Shaping an antibody against a Chloroflexota cupin protein

The starting design is an antibody Fv whose heavy chain (HC) and light chain (LC) sit across strands and loops of the target, a cupin type-2 domain-containing protein from Chloroflexota. All structures and binding effects here are computed, not measured.

Target: MVHCTLSPGSISQAVRHKSVEELWFIIQGSGQFWRKNANDSTIVKIAKGTSLNIPKNVDFQFRNDGNIELVAIIVTIPPWPGNNEAITSKGPWEVRNLQ

Starting design: VH: EVQLVQSGAEVKKPGASVKVSCKASGYNIKYEEMYWVRQAPGQGLEWIGEIFPYDGEINFNEKFKSRATLTVDTSTSTAYLELSSLRSEDTAVYYCARSFLLDYWGQGTLVTVSS VL: DIQMTQSPSSLSASVGDRVTITCKASQNIDRWLAWFQQKPGKAPKGLIRSATYLESGVPSRFSGSGSGTDFTLTISSLQPEDFATYYCQQSYGSSWTFGQGTKVEIK

Numbering runs sequentially along each chain. HC Y31 and Y54 lie against target I43, while HC F100 rests against target G9 and R63 to D65. Salt bridges join HC E32 and E33 to target R63, HC E57 to target K45, and HC R98 to target E94. The LC meets target N67, P8 and the tail from R96 to Q99. Each variant is compared with the working design, the best so far.

What do HC E33Q, HC R98N and LC Y53L together do to binding? Prediction: they weaken it. HC E33 in CDR-H1 and HC R98 in CDR-H3 paired with target R63 and E94, and neutral amides cannot form salt bridges. LC Y53 in CDR-L2 laid its ring against target P8 and Q99. The variant has no reliable pose, and any of these losses could contribute. It is set aside.

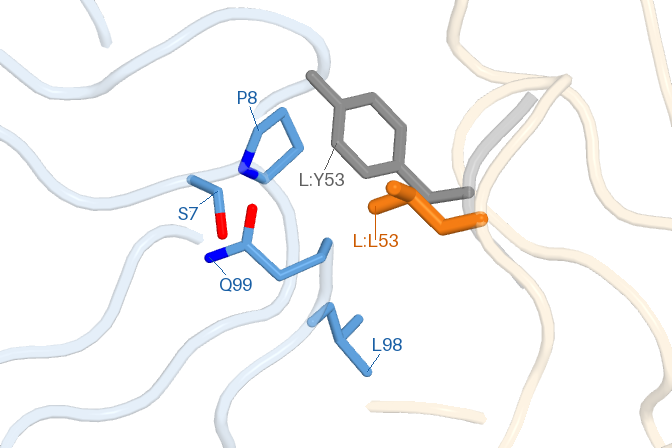
LC Y53L laid onto the earlier pose near target P8, L98 and Q99, with the old side chain gray, the new one orange and target residues blue. Each close-up shows one of several predicted models, with close polar atoms joined by dashes; some don't hold up in repeat predictions, and the text doesn't count them.

In which direction do HC F52Y and LC S56L push binding? Prediction: upward. In CDR-H2, HC F52 only grazed target Q32 and I43, whereas tyrosine rests against Q32 and hydrogen-bonds to it. In CDR-L2, LC S56 brushed target L98, and the larger leucine settles against both R96 and L98. Either could explain the gain, and both enter the working design.

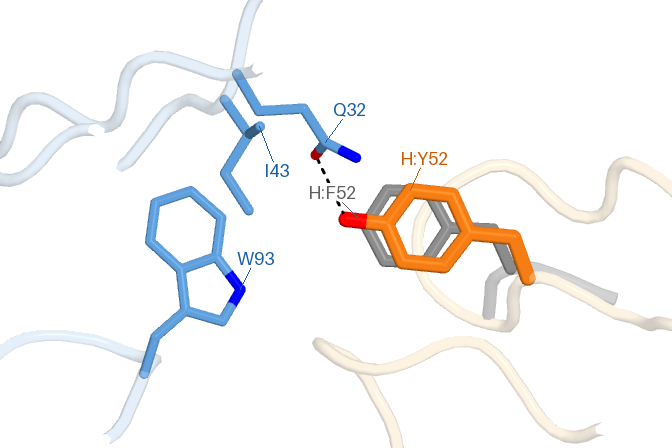
HC F52Y beside target Q32, I43 and W93.

Do HC Y27F, Y54L and F100I make this a better binder? Prediction: no, a far worse one. HC Y27 in CDR-H1 hardly reached target E94. HC Y54 in CDR-H2, however, hydrogen-bonded to the target I43 backbone, and HC F100 in CDR-H3 covered target G9 and R63 to D65. Losing those two rings is a plausible cause, but no dependable pose emerges to check it. The replacements are dropped.

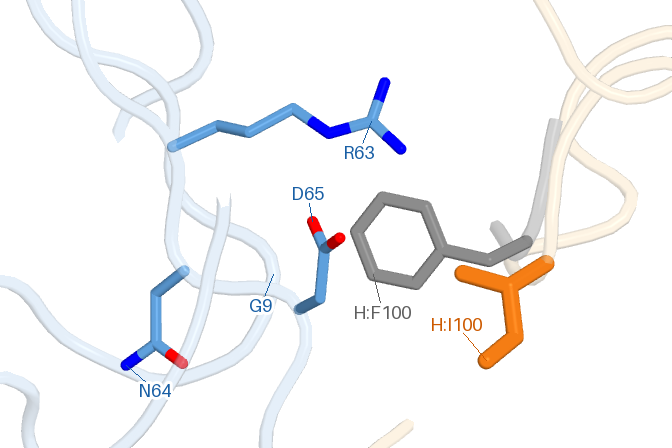
HC F100I laid onto the earlier pose near target G9, R63, N64 and D65.

Might the variant with HC Y54L and F100Y bind more poorly? Prediction: yes, much more poorly, with no trustworthy pose. HC position 100 stays aromatic this time, though its added hydroxyl needs room. Leucine again cannot supply the hydrogen bond to target I43. Suspicion falls on that shared replacement without isolating it, and neither is kept.

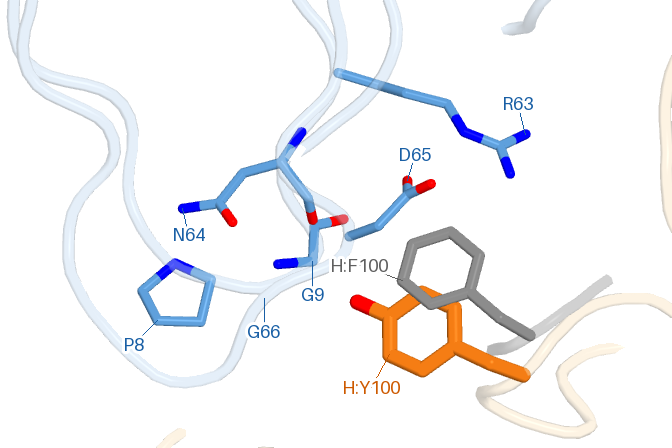
HC F100Y laid onto the earlier pose near target P8, G9 and R63 to G66.

Do HC E32R and E33P leave binding unchanged? Prediction: no, it falls sharply. Both CDR-H1 glutamates paired with target R63. Arginine would face it with a like charge, and proline may distort the loop. These are inferences, since the model cannot place the variant securely. The working design stands.

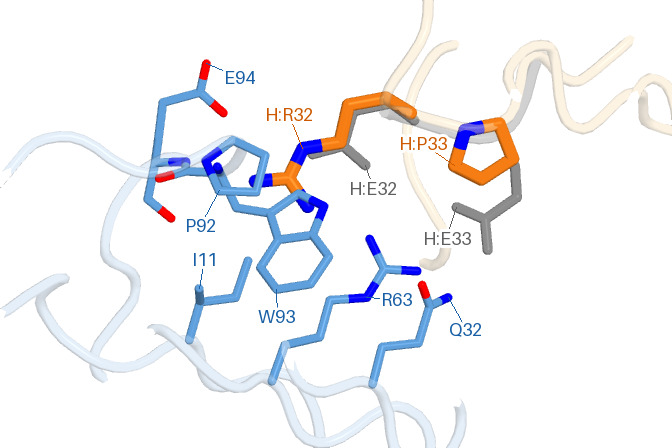
HC E32R and E33P laid onto the earlier pose near target R63, W93 and E94.

What does HC Y54D do to binding? Prediction: it weakens it greatly. This lone replacement leaves no reliable pose and is rejected. Short, charged aspartate probably can neither cover the hydrophobic target I43 as tyrosine did nor reproduce its hydrogen bond to the backbone.

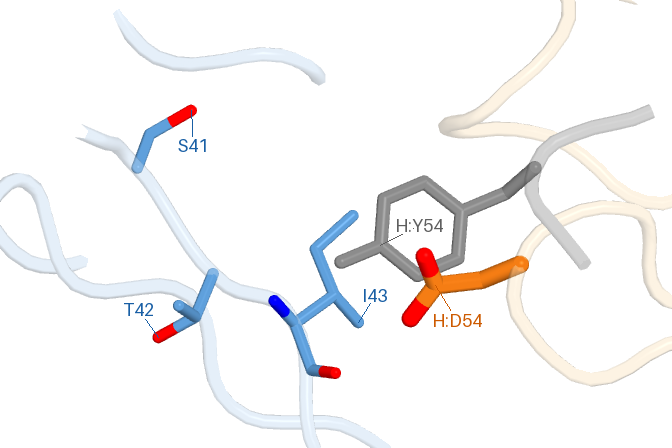
HC Y54D beside target S41, T42 and I43.

In which direction does HC Y52I push binding? Prediction: steeply downward. Tyrosine offered target Q32 a flat ring and a hydrogen bond, and branched isoleucine has neither. The pose becomes uncertain, suggesting that hydrophobic bulk alone does not suit this spot. Tyrosine stays.

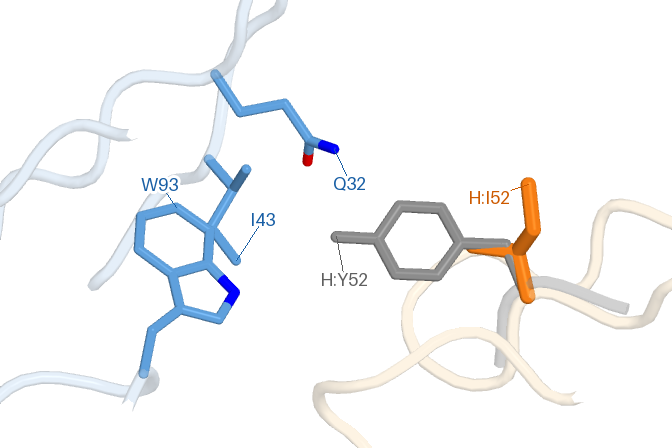
HC Y52I beside target Q32, I43 and W93.

Do HC Y54F and L101D improve the binder? Prediction: no, they make it much worse. Phenylalanine keeps the ring but lacks the hydroxyl for bonding to target I43. In CDR-H3, HC L101 lay against target G9 and R96, and aspartate may be costly to bury there even beside an arginine. With no convincing pose, the causes stay unresolved, and both are discarded.

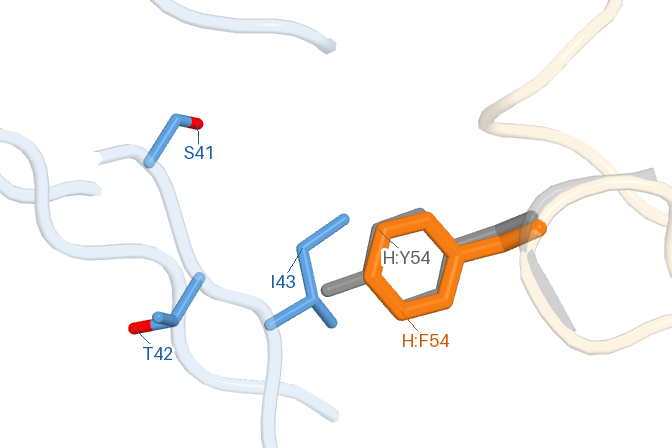
HC Y54F beside target S41, T42 and I43.

Might the LC E55V variant bind more poorly? Prediction: no, binding should be similar. This CDR-L2 glutamate formed a salt bridge with target R96, while valine merely brushes target L98. HC R98 also ends up near the like-charged R96. The bridge seems dispensable, perhaps because HC D103 also pairs with that arginine. With nothing gained, glutamate remains.

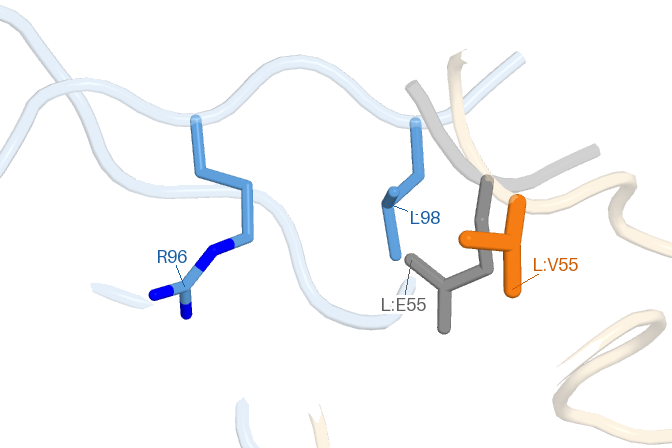
LC E55V beside target R96 and L98.

Do HC Y52S and LC E55W leave binding unchanged? Prediction: no, it drops a long way. Serine keeps a hydroxyl but is probably too short to reach target Q32 as tyrosine did. Tryptophan removes the bridge to target R96, a loss tolerated with valine, but also adds considerable bulk. No credible pose separates these explanations, and the variant is abandoned.

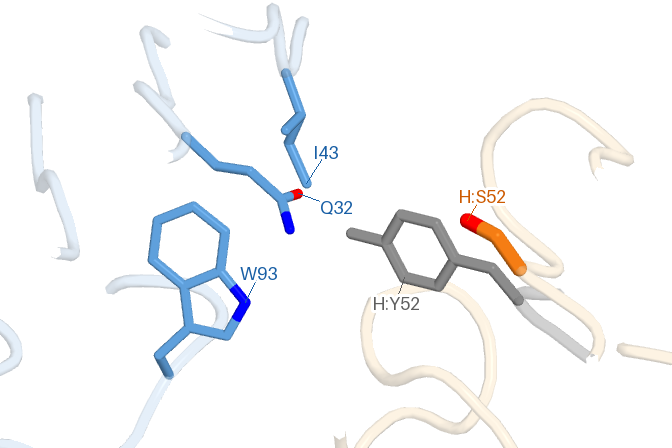
HC Y52S beside target Q32, I43 and W93.

What do HC E33S, LC D30N and LC W32Y do to binding? Prediction: they strengthen it. HC S33 gives up the bridge to target R63 but also ends a like-charge encounter with target D65. In CDR-L1, LC N30 loses the hydrogen bond to target N67, and LC Y32 touches N67 but no longer G66. HC F100 also leaves target G9. Relieved repulsion may help, but these mostly lost contacts do not readily explain the gain. All three are carried forward.

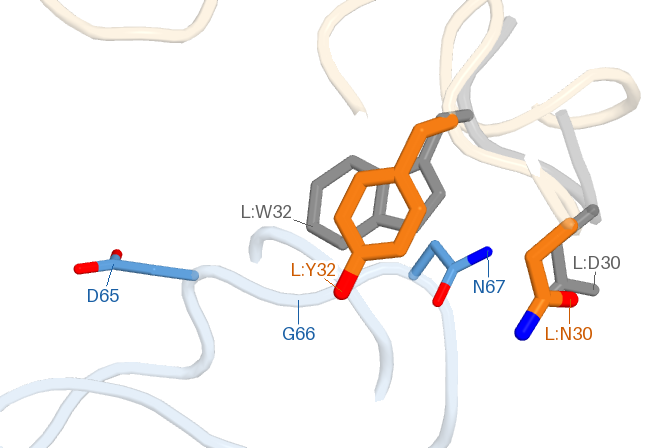
LC W32Y and D30N beside target D65, G66 and N67.

In which direction does HC F100W push binding? Prediction: upward. In the working design, phenylalanine rests only against target D65. Tryptophan extends to target N67 and hydrogen-bonds to D65. Its broader ring and indole NH appear well suited to this polar loop, and as the sole replacement it earns the credit. It is adopted.

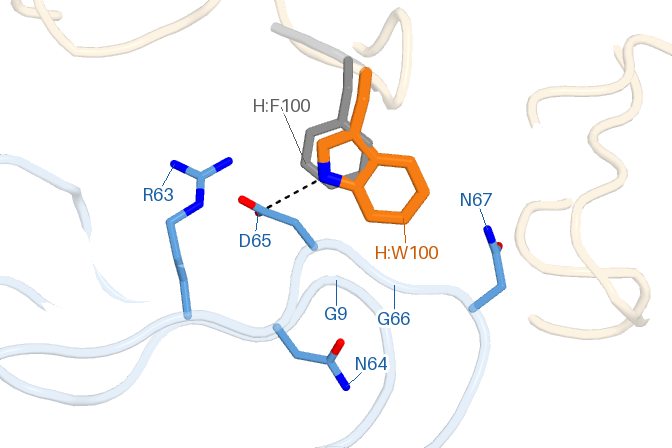
HC F100W beside target G9 and R63 to N67.

Do HC Y31I, HC L101E and LC Y53D make this a better binder? Prediction: no, a far worse one. HC Y31 in CDR-H1 lay against target I43 and P92, with a backbone hydrogen bond to W93. LC Y53 covered target P8 and Q99, while HC L101 only skimmed target R96. Removing two rings and adding two acids may spoil the fit, though the pose is too uncertain to tell. None is retained.

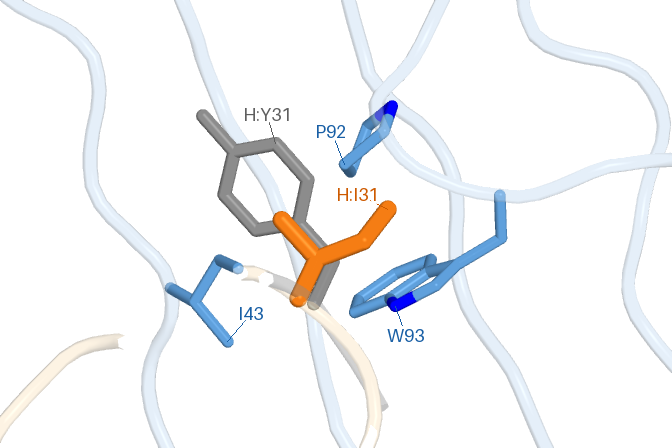
HC Y31I laid onto the earlier pose near target I43, P92 and W93.

Might the variant with HC Y52F, HC W100F and LC S95T bind more poorly? Prediction: yes, by a wide margin. HC F52 still meets target Q32, and HC F100 lies along target N64 to G66, but the hydrogen bonds to Q32 and D65 vanish. LC position 95 in CDR-L3 has no lasting contact either way. The missing bonds probably outweigh gains elsewhere, including one between LC S91 and target N67. The working design stands.

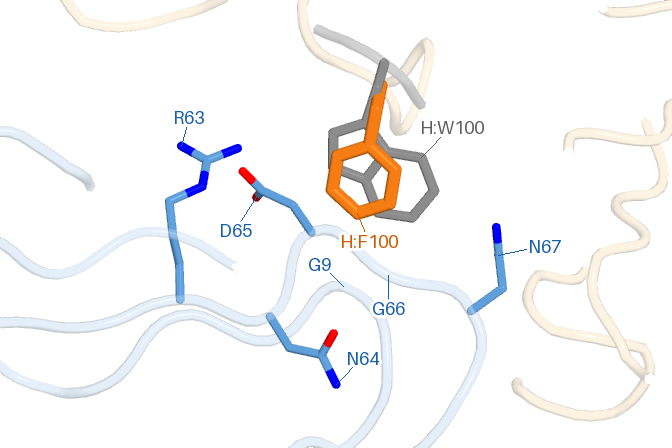
HC W100F beside target G9 and R63 to N67.

Does LC Y32S leave binding unchanged? Prediction: no, binding goes up. Tyrosine simply leaned on target N67. Serine keeps that contact and adds a hydrogen bond, and LC S91 in CDR-L3 bonds to N67 too. A small polar side chain seems to give this asparagine better access to partners. Serine joins the working design.

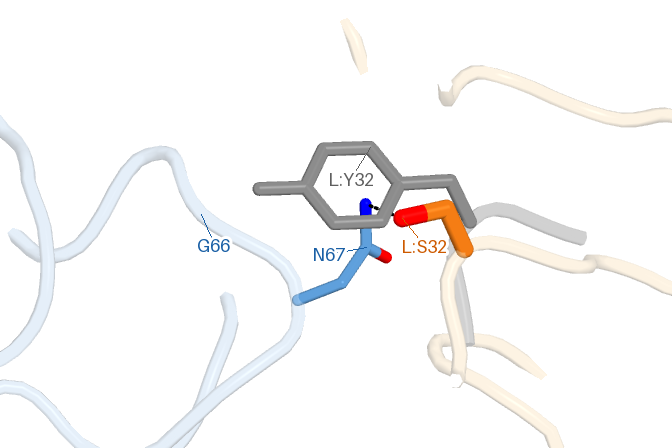
LC Y32S beside target G66 and N67.

What do HC Y52F and W100F do to binding? Prediction: they weaken it severely. HC F52 loses its hydrogen bond and scarcely reaches target Q32. HC W100 spanned target G9 and D65 to N67, but phenylalanine touches only D65, without bonding to it. Contacts around target R96 also rearrange. Rings without polar groups again seem inadequate, and the pair is rejected.

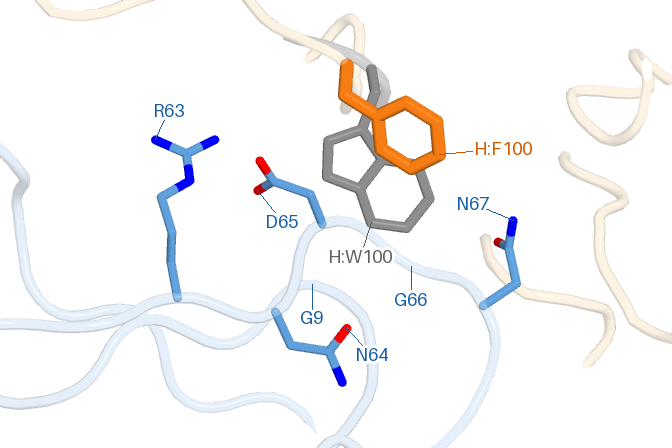
HC W100F beside target G9 and R63 to N67.

In which direction do HC Y52F and LC S32Y push binding? Prediction: far downward, with no secure pose. Even with HC W100 present, the variant removes the hydroxyl bonded to target Q32 and restores the less favored ring beside target N67. Both probably contribute, and neither is kept.

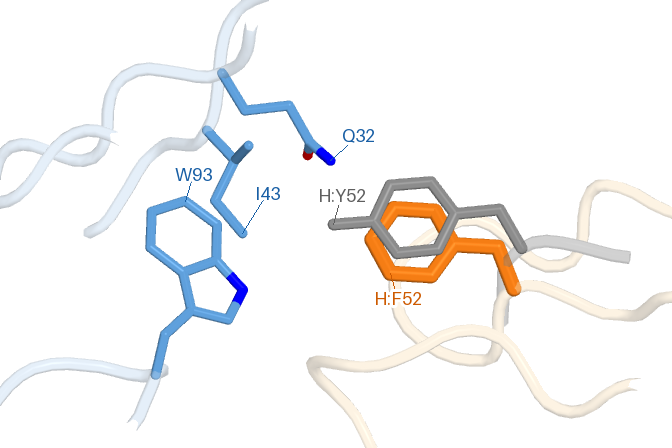
HC Y52F beside target Q32, I43 and W93.

Do HC D55K, HC W100F and LC S32Y improve the binder? Prediction: no, they leave it far worse. In CDR-H2, HC D55 had no stable contact, and lysine just grazes target I43. HC F100 retreats to target D65 and loses its hydrogen bond, while neither LC Y32 nor LC S91 bonds to target N67. Undoing two individually favorable replacements likely explains much of the decline, leaving lysine's role unclear. The variant is set aside.

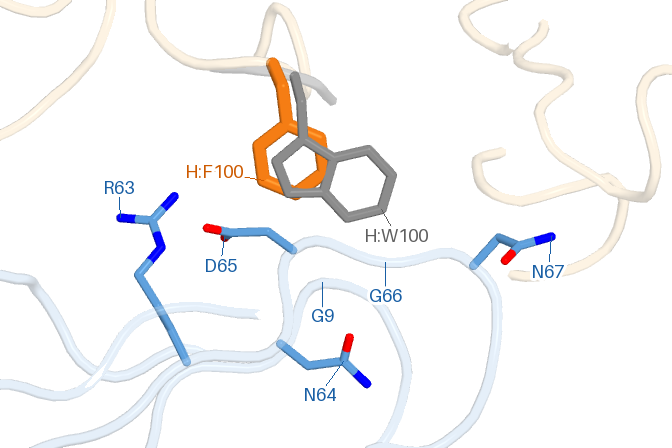
HC W100F beside target G9 and R63 to N67.

The best design overall carries HC E33S, F52Y and F100W with LC D30N, W32S and S56L. It is predicted to bind far better than the start, with a confidently modelled interface.

Final design: VH: EVQLVQSGAEVKKPGASVKVSCKASGYNIKYESMYWVRQAPGQGLEWIGEIYPYDGEINFNEKFKSRATLTVDTSTSTAYLELSSLRSEDTAVYYCARSWLLDYWGQGTLVTVSS VL: DIQMTQSPSSLSASVGDRVTITCKASQNINRSLAWFQQKPGKAPKGLIRSATYLELGVPSRFSGSGSGTDFTLTISSLQPEDFATYYCQQSYGSSWTFGQGTKVEIK

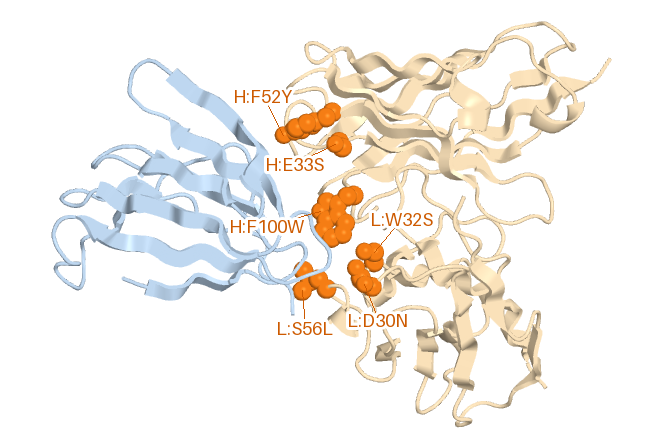
The whole final complex, with the target pale blue, the binder pale orange and side chains that differ from the start as orange spheres.

For this target, the predictions favor aromatic side chains that also make hydrogen bonds: tyrosine at HC 52 for target Q32, tyrosine at HC 54 for target I43, and tryptophan at HC 100 for the target loop around D65. Beside target N67 they favor a small polar serine at LC 32, supported by LC S50 and S91.

HC Y31, HC L101 and LC Y53 supply further surface contact, and HC E32, E57, R98 and D103 pair with target R63, K45, E94 and R96, respectively. None of these was changed alone, so their individual worth is uncertain. Not every salt bridge appears necessary, since those from HC E33 and LC E55 could be given up. The predictions argue against removing the rings or hydrogen-bonding groups at HC 52, 54 and 100, and against crowding target N67 with a large ring at LC 32.